The target is the bacterial arsenate-mycothiol transferase ArsC2.

Target sequence: MTKILILCTGNTCRSQMAEGFLKSFDSELEVYSAGVKPESMVNPNAIKVMNELGIDISGGKPQDVNEFIKDSFDYVITVCDNAKETCPVFLGDVKEQLHIGFEDPADAAGTDEEILSVFRKIRDEIKVEFTRFYRGKIKNQDG

Starting antibody Fv: VH: QVQLVQSGAEVKKPGASVKVSCKAFGYTFTDYFIHWVRQAPGQGLEWVGWINPYNGRTNYAQKFQGRVTMTRDTSISTAYMELSRLRSDDTAVYYCARTEIALGNFDIWGQGTMVTVSS VL: DIQMTQSPSSVSASVGDRVTIACRASESLRHGVNWYQQRPGKAPQLLIYATKELESGVPSRFSGSGSGTDFTLTINSLQPEDFATYYCQQLYKKLATFGGGTKLEIK

In silico complex, binder last:
């Protein structure tokens, strides 16, 4: 069973959505997400836009990455936007460490609909990149 | 109170070995990595390596491969660094420090252990 | 391995001055840098982590900034207790690297 950790700062938006996508792709994957400074709850806008695709992430809980010092992973994937924020490193046991960065939709400002539009954009980018990861690394598909 | 307390100063001859201890207080020892960092007199900080106290895995700076061994005893919350085939340029203060798994910062340091290597 | 170059190696300044210390990495750092203060005869102390985050108990006159390969520590309105040696540090792919240090001396 392939074990995957998706790592971000707050673990409320990008990493939660990515976890949701990977779990939806393959129920045989063991997927977790965590943050270096976890916030209290999954962002409601992330929950809403994932629900639009039929993926329920409302049961997620932001987790501290230090809880995973005892675990071994096949992949650890950081998803922070390196242009605007410092990406965490993972010192624990991992076979392959990757970076697939996205803008933080939690920074969006404007009307509720403008904010949701940003969440949808980032959600869709995450879907594309994590589909590519899944097909290329997990399924080992040449296409 | 969170702290790391190291063993006392050592005087060694070239070719000998030294084993420095680092005891953790006030936190769960196996939840943080222990790093070893040394400082020769009048010089900067030089990283030696780390140990994961939970599983005993280590990673050493290339310069120390083959001469350093890091171990721990979880029953007494203590990490150890042993440096073998000592040379005069191993004379330094040796620090232990802990890190969080994903920040890579050394938030708590031991007081240091002076190791003097002289003939 | 990533090389960390600090500049200047030393600086003389007066109480009340503003001092900036630079740290340059040999390759871009997504994970940023950490900054330490070391007073003579003492262990280093963490000042700043993740490039700009102040450690608990560190005065607000300290600040960090930078991205990519270029990082700075700034001390505004120097106090007598700030005369010490400062180190930048990074940890990537399980390897840690320190800069060479910057000694801040009273003028």
């Amino acid at each position: 069973m392939t074990k995957i950790l998706i790592l971000c700062t707050g673990n409320t938006c990008r990493s939660q959505m990515a976890e949701g996508f990977l779990k939806s792709f393959d129920s045989e994957l063991e997927v977790y997400s965590a943050g270096v400074k976890p916030e209290s709850m999954v962002n409601p806008n992330a929950i809403k836009v994932m629900n639009e695709l039929g993926i329920d992430i409302s049961g997620g809980k932001p987790q501290d990455v230090n809880e995973f010092i005892k675990d071994s992973f096949d992949y650890v994937i950081t998803v922070c936007d390196n242009a605007k924020e410092t990406c965490p490193v993972f010192l624990g046991d991992v076979k392959e460490q990757l970076h697939i960065g996205f803008e933080d939709p939690a920074d969006a400002a404007g009307t509720d609909e403008e904010i949701l539009s940003v969440f949808r954009k980032i959600r869709d980018e995450i879907k594309v990149e994590f589909t590519r990861f899944y097909r290329g690394k997990i399924k080992n598909q040449d296409g | 109170q969170v702290q790391l307390v190291q063993s006392g100063a050592e005087v060694k001859k070239p070719g000998a070995s030294v084993k420095v201890s680092c005891k953790a207080f006030g936190y769960t020892f196996t939840d943080y990595f222990i790093h070893w960092v040394r400082q020769a007199p009048g010089q900067g900080l030089e990283w030696v390596g780390w140990i994961n106290p939970y599983n005993g895995r280590t990673n050493y700076a290339q310069k120390f491969q083959g001469r350093v061994t890091m171990t721990r005893d979880t029953s007494i919350s203590t990490a150890y660094m042993e440096l073998s085939r000592l040379r005069s340029d191993d004379t330094a203060v040796y620090y232990c420090a802990r890190t969080e798994i994903a920040l890579g910062n050394f938030d708590i340091w031991g007081q240091g252990t002076m190791v003097t290597v002289s003939s | 391995d990533i090389q960390m170059t600090q500049s200047p190696s030393s600086v003389s300044a007066s109480v009340g001055d503003r001092v900036t210390i630079a740290c340059r990495a040999s390759e871009s750092l997504r994970h940023g840098v950490n900054w330490y203060q070391q007073r003579p005869g003492k262990a280093p102390q963490l000042l700043i982590y993740a490039t700009k985050e102040l450690e608990s108990g560190v005065p607000s006159r300290f600040s960090g900034s930078g991205s990519g390969t270029d990082f700075t520590l700034t001390i505004n309105s120097l106090q007598p207790e700030d005369f010490a040696t400062y180190y930048c540090q990074q940890l990537y792919k399980k390897l840690a690297t320190f800069g060479g240090g910057t000694k801040l001396e009273i003028k």

All structures and binding outcomes here are predictions, with no measured affinities behind them.

The first variant combined H:Leu103→Gln, L:Leu91→Met and L:Lys93→Asp (H: and L: mark the antibody chains, each numbered sequentially; unprefixed residues are the target's). H:Leu103 had rested on Val36 and L:Leu91 on Leu91, while the lysine had no steady partner. The result was a large predicted gain, and this became the working design. The methionine reached both Val89 and Leu91, the glutamine only grazed them, and the aspartate stayed free. L:His31 gained hydrogen bonds to the backbone of Cys87 and Pro88, suggesting a better-seated light chain, though no single replacement could be credited.

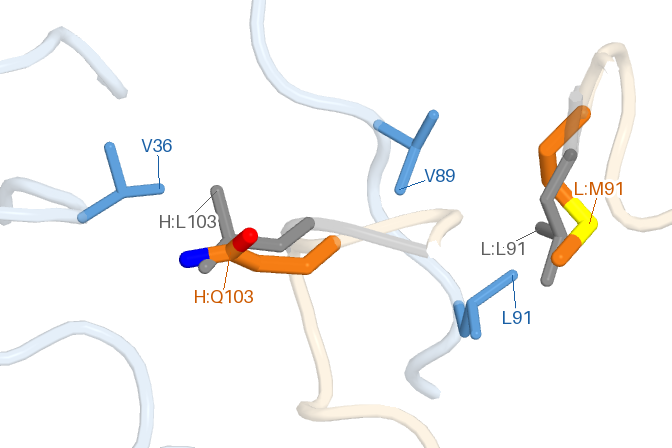
L:Leu91→Met and H:Leu103→Gln with Val36, Val89 and Leu91, showing old side chains in gray, new ones in orange and target residues in blue. These views use one predicted model apiece and draw its polar contacts as dashes; the text counts only contacts that most of the models share.

Next came H:Phe33→Tyr, L:Arg30→Val, L:Thr51→Glu and L:Lys94→Met. The phenylalanine had touched Ile69 and Leu91, the arginine Asn82, Cys87 and His99, and the lysine Leu91 and Gly92; the threonine had skimmed Thr86. This variant was predicted to bind far worse. It could not be placed reliably on the target, so loss of the arginine's reach was only a possible cause.

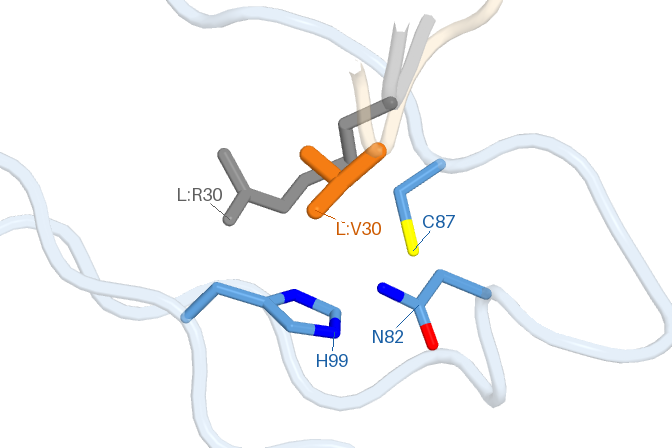
L:Arg30→Val with Asn82, Cys87 and His99.

H:Phe33→Tyr was also tried with H:Arg57→Phe and H:Ile101→Met. H:Arg57 had formed a salt bridge with Asp93, and the isoleucine had lain among Val65, Asn66, Ile69, Phe90 and Gly92. A large predicted loss followed. The tyrosine added a hydrogen bond to the Leu91 backbone, but H:Phe57 found no partner, and the methionine traded Val65 and Gly92 for Phe68. Losing the attraction to Asp93 may have contributed, as may the cost of accommodating a hydroxyl beside nonpolar residues.

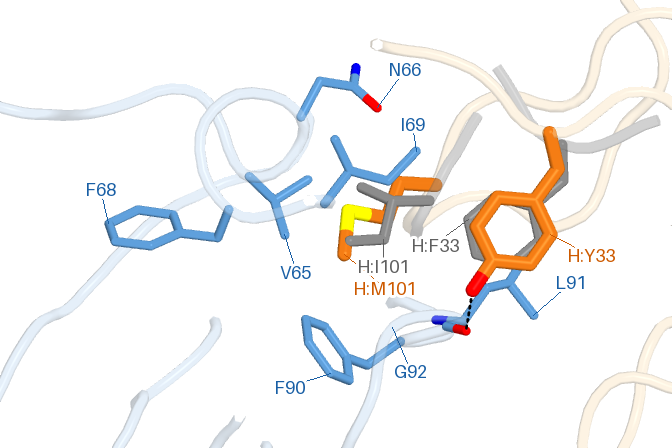
H:Ile101→Met and H:Phe33→Tyr with Val65, Asn66, Phe68, Ile69, Phe90 and Leu91.

The same isoleucine was shortened in a variant carrying H:Ile101→Val, L:Leu29→Ile, L:His31→Tyr and L:Met91→Leu. The histidine had bonded to Cys87 and Pro88, the methionine had covered Val89 and Leu91, and L:Leu29 had made no lasting contact. This was a poorer predicted binder. The valine and restored leucine kept most of the packing. The tyrosine, however, bonded to Gln97 in place of the target backbone, and L:Arg30 let go of Cys87, so a weaker hold on that loop seemed the likeliest cause.

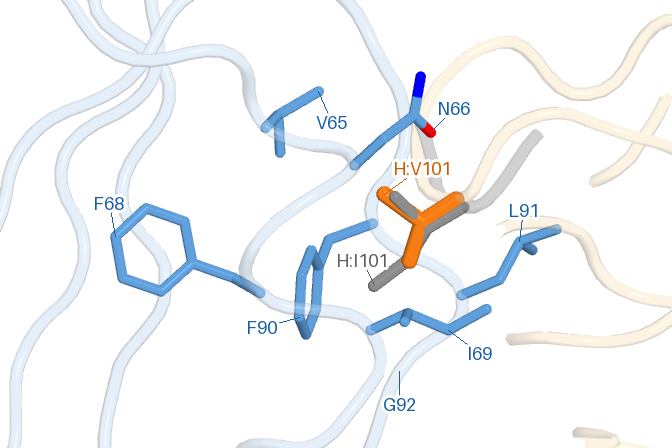
H:Ile101→Val with Val65, Asn66, Ile69, Phe90, Leu91 and Gly92.

Another variant joined H:Asn52→Phe, H:Ile101→His, H:Asn105→Ala and L:Tyr92→Asp. Apart from the well-surrounded isoleucine, only H:Asn52 had met the target, faintly, at Ile69. The set was predicted to be beneficial and passed into the working design. The phenylalanine lay against Ile69 and Lys70, and the histidine hydrogen-bonded to Asn66 while retaining Val65 and Ile69. A salt bridge formed between H:Asp31 and Lys70 as the one to Asp93 disappeared. Broader aromatic packing and a polar partner for Asn66 plausibly outweighed the lost contacts.

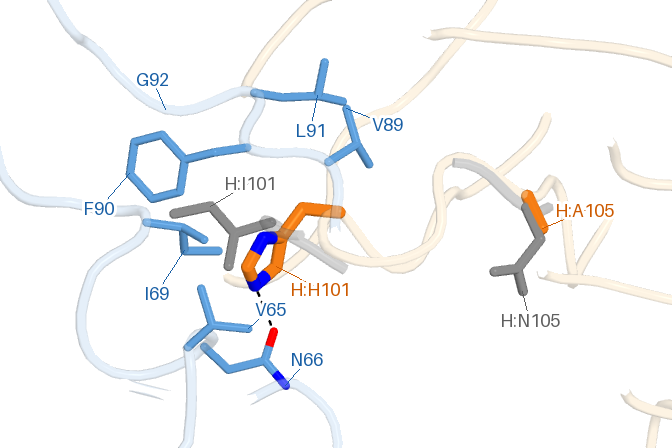
H:Ile101→His and H:Asn105→Ala with Val65, Asn66, Ile69 and Val89 through Gly92.

H:Phe33→Tyr, H:Phe52→Ile and L:Arg30→Gln then altered the residues facing Leu91, the Ile69–Lys70 pair, and the Asn82, Cys87 and His99 patch, respectively. Together they were expected to hurt badly. No dependable complex emerged to show why, although the variant shared its tyrosine and its missing arginine with earlier large predicted losses.

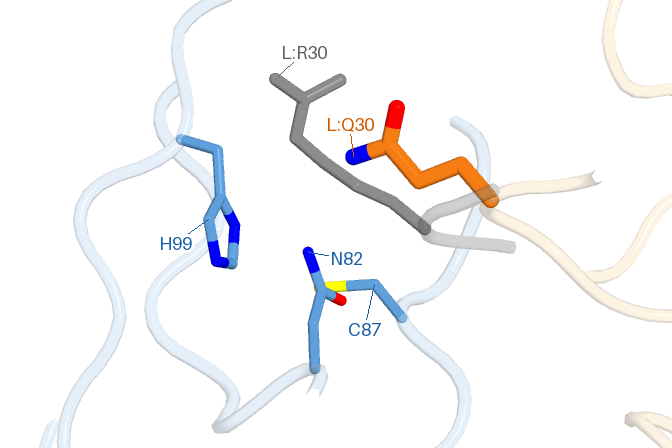
L:Arg30→Gln with Asn82, Cys87 and His99.

The following variant carried H:Phe52→Ser, H:Gly104→Ile, L:Gly32→Arg and L:Met91→Tyr. The ring had covered Ile69 and Lys70, the glycines had brushed Val89 and Thr86, respectively, and the methionine had touched Leu91. It was a far poorer predicted binder, and its position on the target was uncertain. Bulky side chains in place of glycine may have crowded the interface while the serine gave up useful packing.

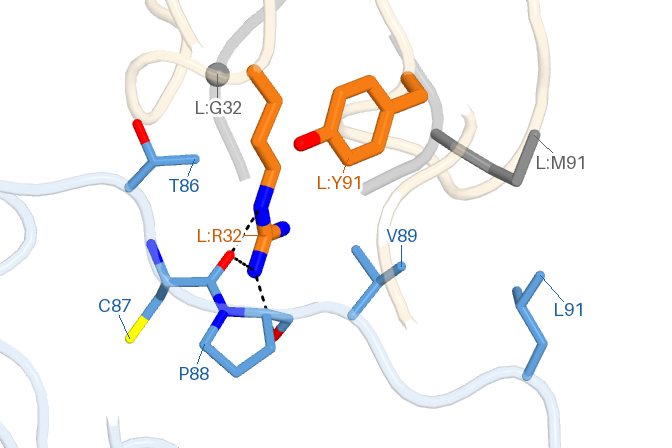
L:Gly32→Arg and L:Met91→Tyr with Thr86, Cys87, Pro88, Val89 and Leu91.

H:His101→Ser and L:His31→Tyr were combined with L:Thr51→Ser. The heavy-chain histidine had engaged Val65, Asn66 and Ile69, the light-chain one Cys87 through Val89, and the threonine just the edge of Thr86. The variant was predicted to bind worse. H:Ser101 scarcely reached Asn66, the tyrosine kept only Val89, and L:Ser51 behaved like its predecessor. Both histidines' hydrogen bonds were gone, which offered a reasonable explanation.

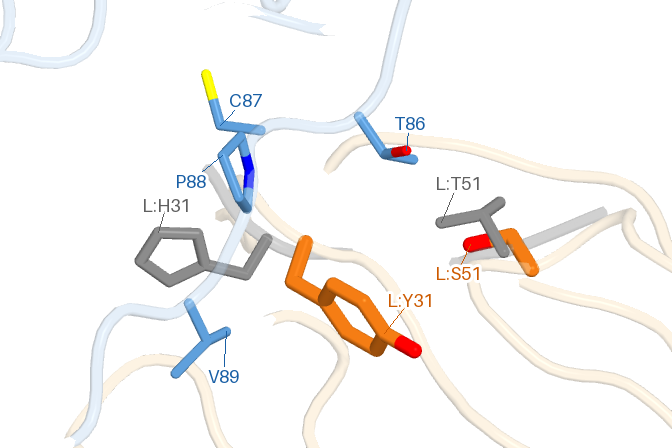
L:His31→Tyr and L:Thr51→Ser with Thr86, Cys87, Pro88 and Val89.

H:His101→Val came next, with H:Ala102→Phe and L:Ala50→Leu. Beside the histidine's site at Asn66, H:Ala102 had paired backbone to backbone with Val89, while L:Ala50 had lightly touched Thr86. The predicted loss was large. Although the leucine settled against Thr86, the valine had no steady contact and the phenylalanine lost the bond to Val89. The large ring probably displaced this heavy-chain loop.

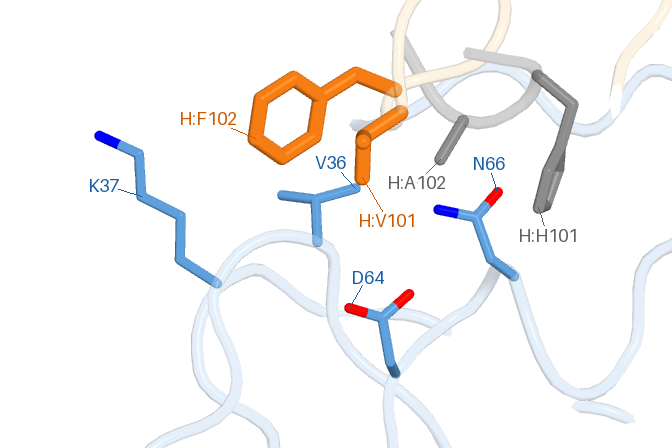
H:His101→Val and H:Ala102→Phe with Val36, Lys37, Asp64 and Asn66, the old binder laid onto the new pose.

H:His101→Val recurred alongside H:Phe52→His and H:Pro53→Ala, changing two residues that touched Ile69 and a proline with no target partner. The combination was predicted to be about neutral, and the working design stayed as it was. This time the valine nestled among Val65, Asn66, Ile69 and Phe90, with its backbone bonded to Asn66 and Leu91. H:His52 exchanged packing on Lys70 for a hydrogen bond to the Ile69 backbone. Valine could evidently fit here, which pointed to the enlarged alanines as the previous variant's trouble.

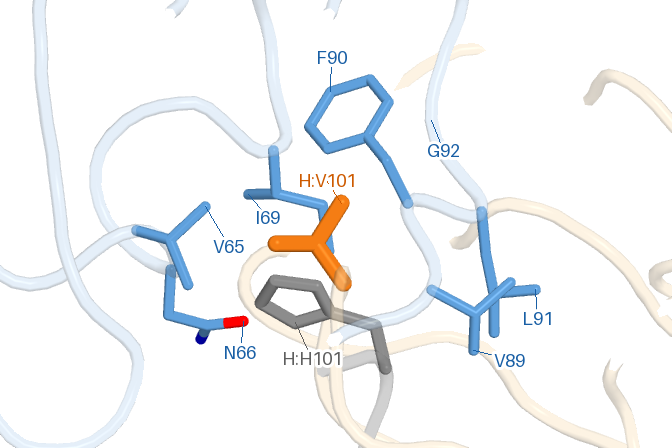
H:His101→Val with Val65, Asn66, Ile69, Phe90 and Leu91.

A further variant comprised H:Asp31→Glu, L:Arg30→Trp and L:Gly32→Glu. The aspartate had paired with Lys70, the arginine had spanned Asn82, Cys87 and His99, and the glycine had sat near Thr86. These replacements were predicted to be strongly deleterious. The contacts did not explain this, since the salt bridge survived, the tryptophan met the same partners and L:Glu32 added a backbone bond to Cys87. Removing a positive charge and adding a negative one in the same loop was one possible cost.

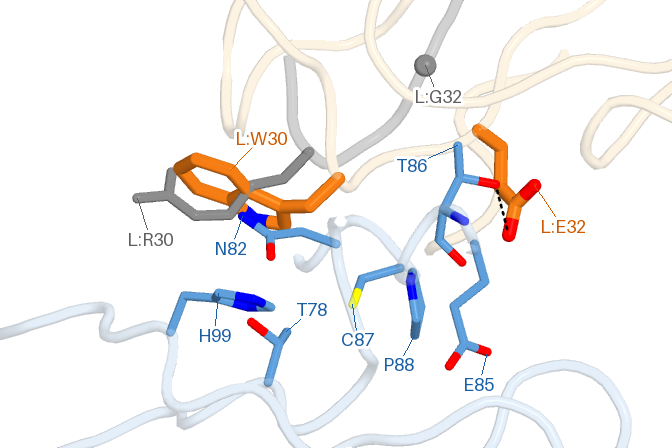
L:Arg30→Trp and L:Gly32→Glu with Thr78, Asn82, Glu85, Thr86, Cys87 and His99.

H:Pro53→Ala, L:Leu29→Phe and L:Val33→Leu all changed residues without steady target contacts. This variant was predicted to bind better and became the working design. Of the new side chains only the phenylalanine reached the target, grazing Asn82. Elsewhere H:Trp50 came against Leu91, and L:Arg30 gained a hydrogen bond to Thr78 while losing one to Asn82. The effect was presumably indirect, through the way the loops presented their contact residues.

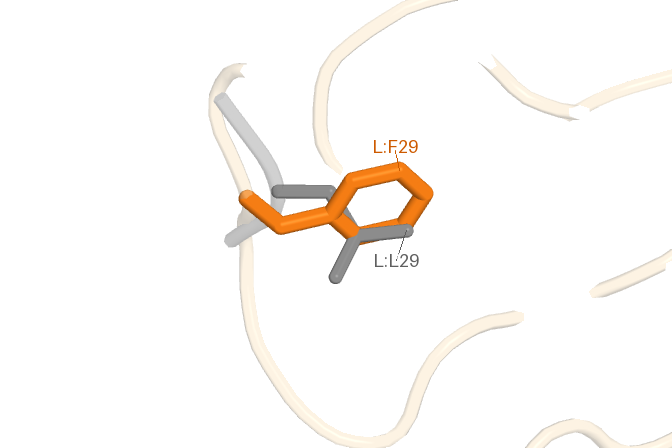
L:Leu29→Phe, with no target residue near enough to be drawn.

H:Ala102→Leu, L:Thr51→Ile and L:Asp93→Leu followed. In the working design the alanine touched Val36 and bonded to Val89, the threonine skimmed Thr86, and the aspartate by now met Gln97 and hydrogen-bonded to the Phe90 backbone. The set was expected to hurt considerably. H:Leu102 kept the backbone bond but shifted to Val65, the isoleucine added nothing, and L:Leu93 lost both partners. Either the missing aspartate or the extra bulk in the heavy-chain loop could have been responsible.

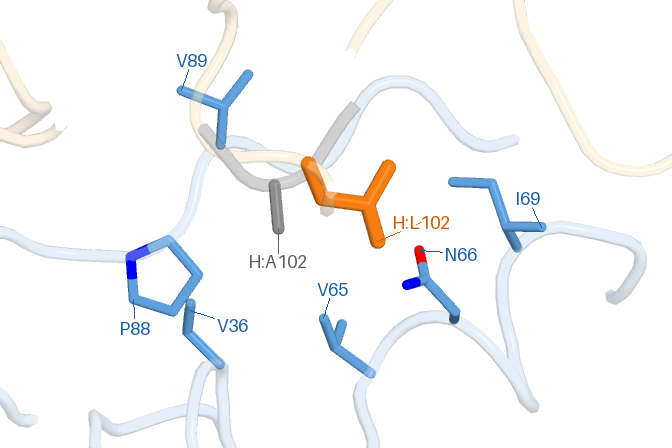
H:Ala102→Leu with Val36, Val65, Asn66, Ile69, Pro88 and Val89.

The same aspartate was changed in a variant bearing H:Tyr54→Glu, H:His101→Trp and L:Asp93→Lys. The tyrosine had leaned on Lys70, and the histidine on Asn66, Ile69, Phe90 and Leu91. A much poorer predicted binder resulted. The glutamate formed a salt bridge with Lys70 and the tryptophan packed widely, but the lysine was left unpartnered, H:Trp50 parted from Leu91, and L:Arg30 lost Thr78. The local additions apparently did not repay these scattered losses.

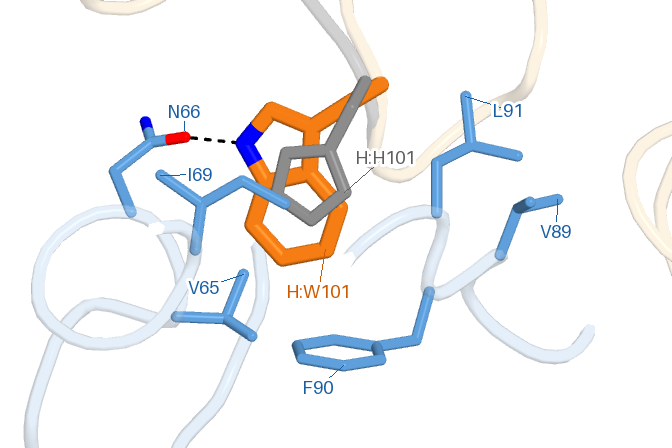
H:His101→Trp with Val65, Asn66, Ile69, Val89, Phe90 and Leu91.

H:Phe52→Tyr, H:Tyr54→Asp and L:His31→Gln replaced the two rings on Lys70 and the histidine that met Pro88 and Val89. The outcome was a predicted loss. H:Tyr52 packed as before and the aspartate paired with Lys70, but the glutamine kept only Val89. The lost hydrogen bond to the Pro88 backbone was a likely factor, and surface salt bridges often earn little because water competes for both charges.

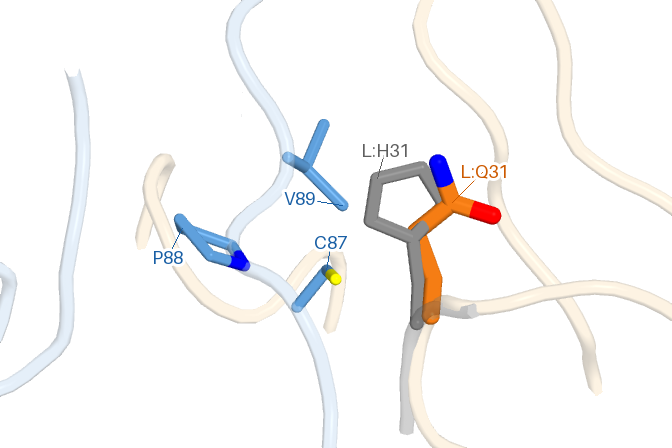
L:His31→Gln with Cys87, Pro88 and Val89.

H:His101→Ser, L:Arg30→Glu and L:His31→Trp changed residues that had hydrogen-bonded to Asn66, to Thr78 and Cys87, and to Pro88, respectively. The variant was predicted to bind much worse. No trustworthy arrangement of the complex was obtained, perhaps because anchors on both chains had been disturbed at once.

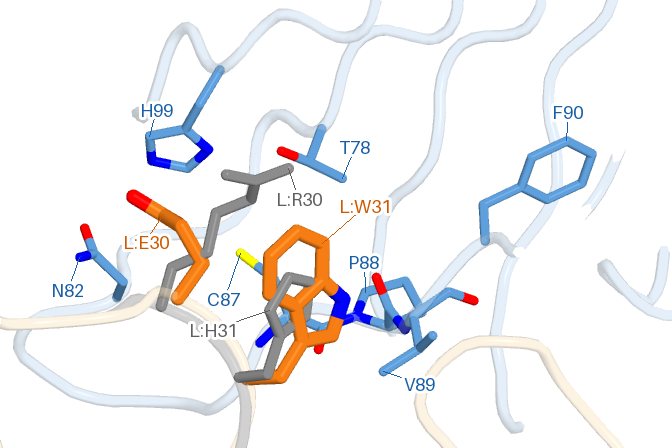
L:Arg30→Glu and L:His31→Trp with Thr78, Asn82, Cys87 through Phe90 and His99, the variant laid onto the earlier design's pose.

The best design overall was the working design completed by H:Pro53→Ala, L:Leu29→Phe and L:Val33→Leu. It also retained H:Asn52→Phe, H:Ile101→His, H:Leu103→Gln, H:Asn105→Ala, L:Leu91→Met, L:Tyr92→Asp and L:Lys93→Asp. Its interface was confidently modelled, and it was a far better predicted binder than the starting antibody.

Final design: VH: QVQLVQSGAEVKKPGASVKVSCKAFGYTFTDYFIHWVRQAPGQGLEWVGWIFAYNGRTNYAQKFQGRVTMTRDTSISTAYMELSRLRSDDTAVYYCARTEHAQGAFDIWGQGTMVTVSS VL: DIQMTQSPSSVSASVGDRVTIACRASESFRHGLNWYQQRPGKAPQLLIYATKELESGVPSRFSGSGSGTDFTLTINSLQPEDFATYYCQQMDDKLATFGGGTKLEIK

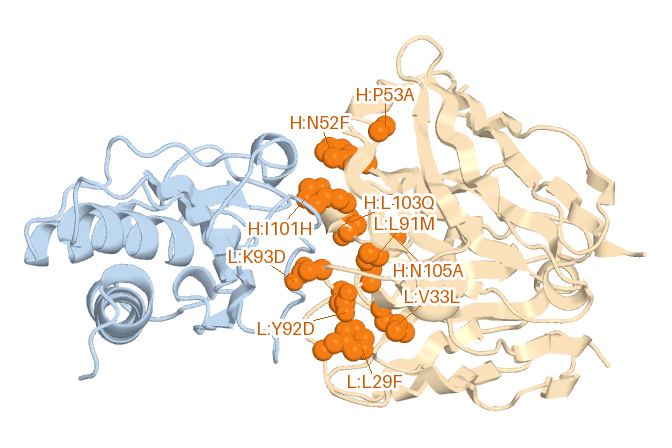
The whole final complex, with the target in pale blue, the binder in pale orange and side chains that differ from the start as orange spheres.

The predictions favored a binder that held the target's Cys87–Leu91 loop by its backbone, through L:Arg30, L:His31, H:Ala102, L:Asp93 and H:Arg57, while covering Leu91 with the hydrophobic H:Phe33, H:Trp50 and L:Met91. Around Ile69 and Lys70 they favored rings, as in H:Phe52 and H:Tyr54, with H:Asp31 supplying the negative charge. The site beside Asn66 and Ile69 suited a medium-sized side chain such as H:His101, with valine tolerated in one combination. Residues supporting the loops also appeared worth varying.

Because replacements always came in groups, the things to avoid were patterns without individual proof. Predicted losses accompanied every replacement of L:Arg30, L:His31 or L:Asp93 and every enlargement of H:Ala102 or L:Gly32. They also accompanied tyrosine for H:Phe33, an acid for H:Tyr54, and serine or tryptophan for H:His101. On the whole, the predictions favored preserving the backbone hydrogen bonds and close fit over adding bulk or further salt bridges.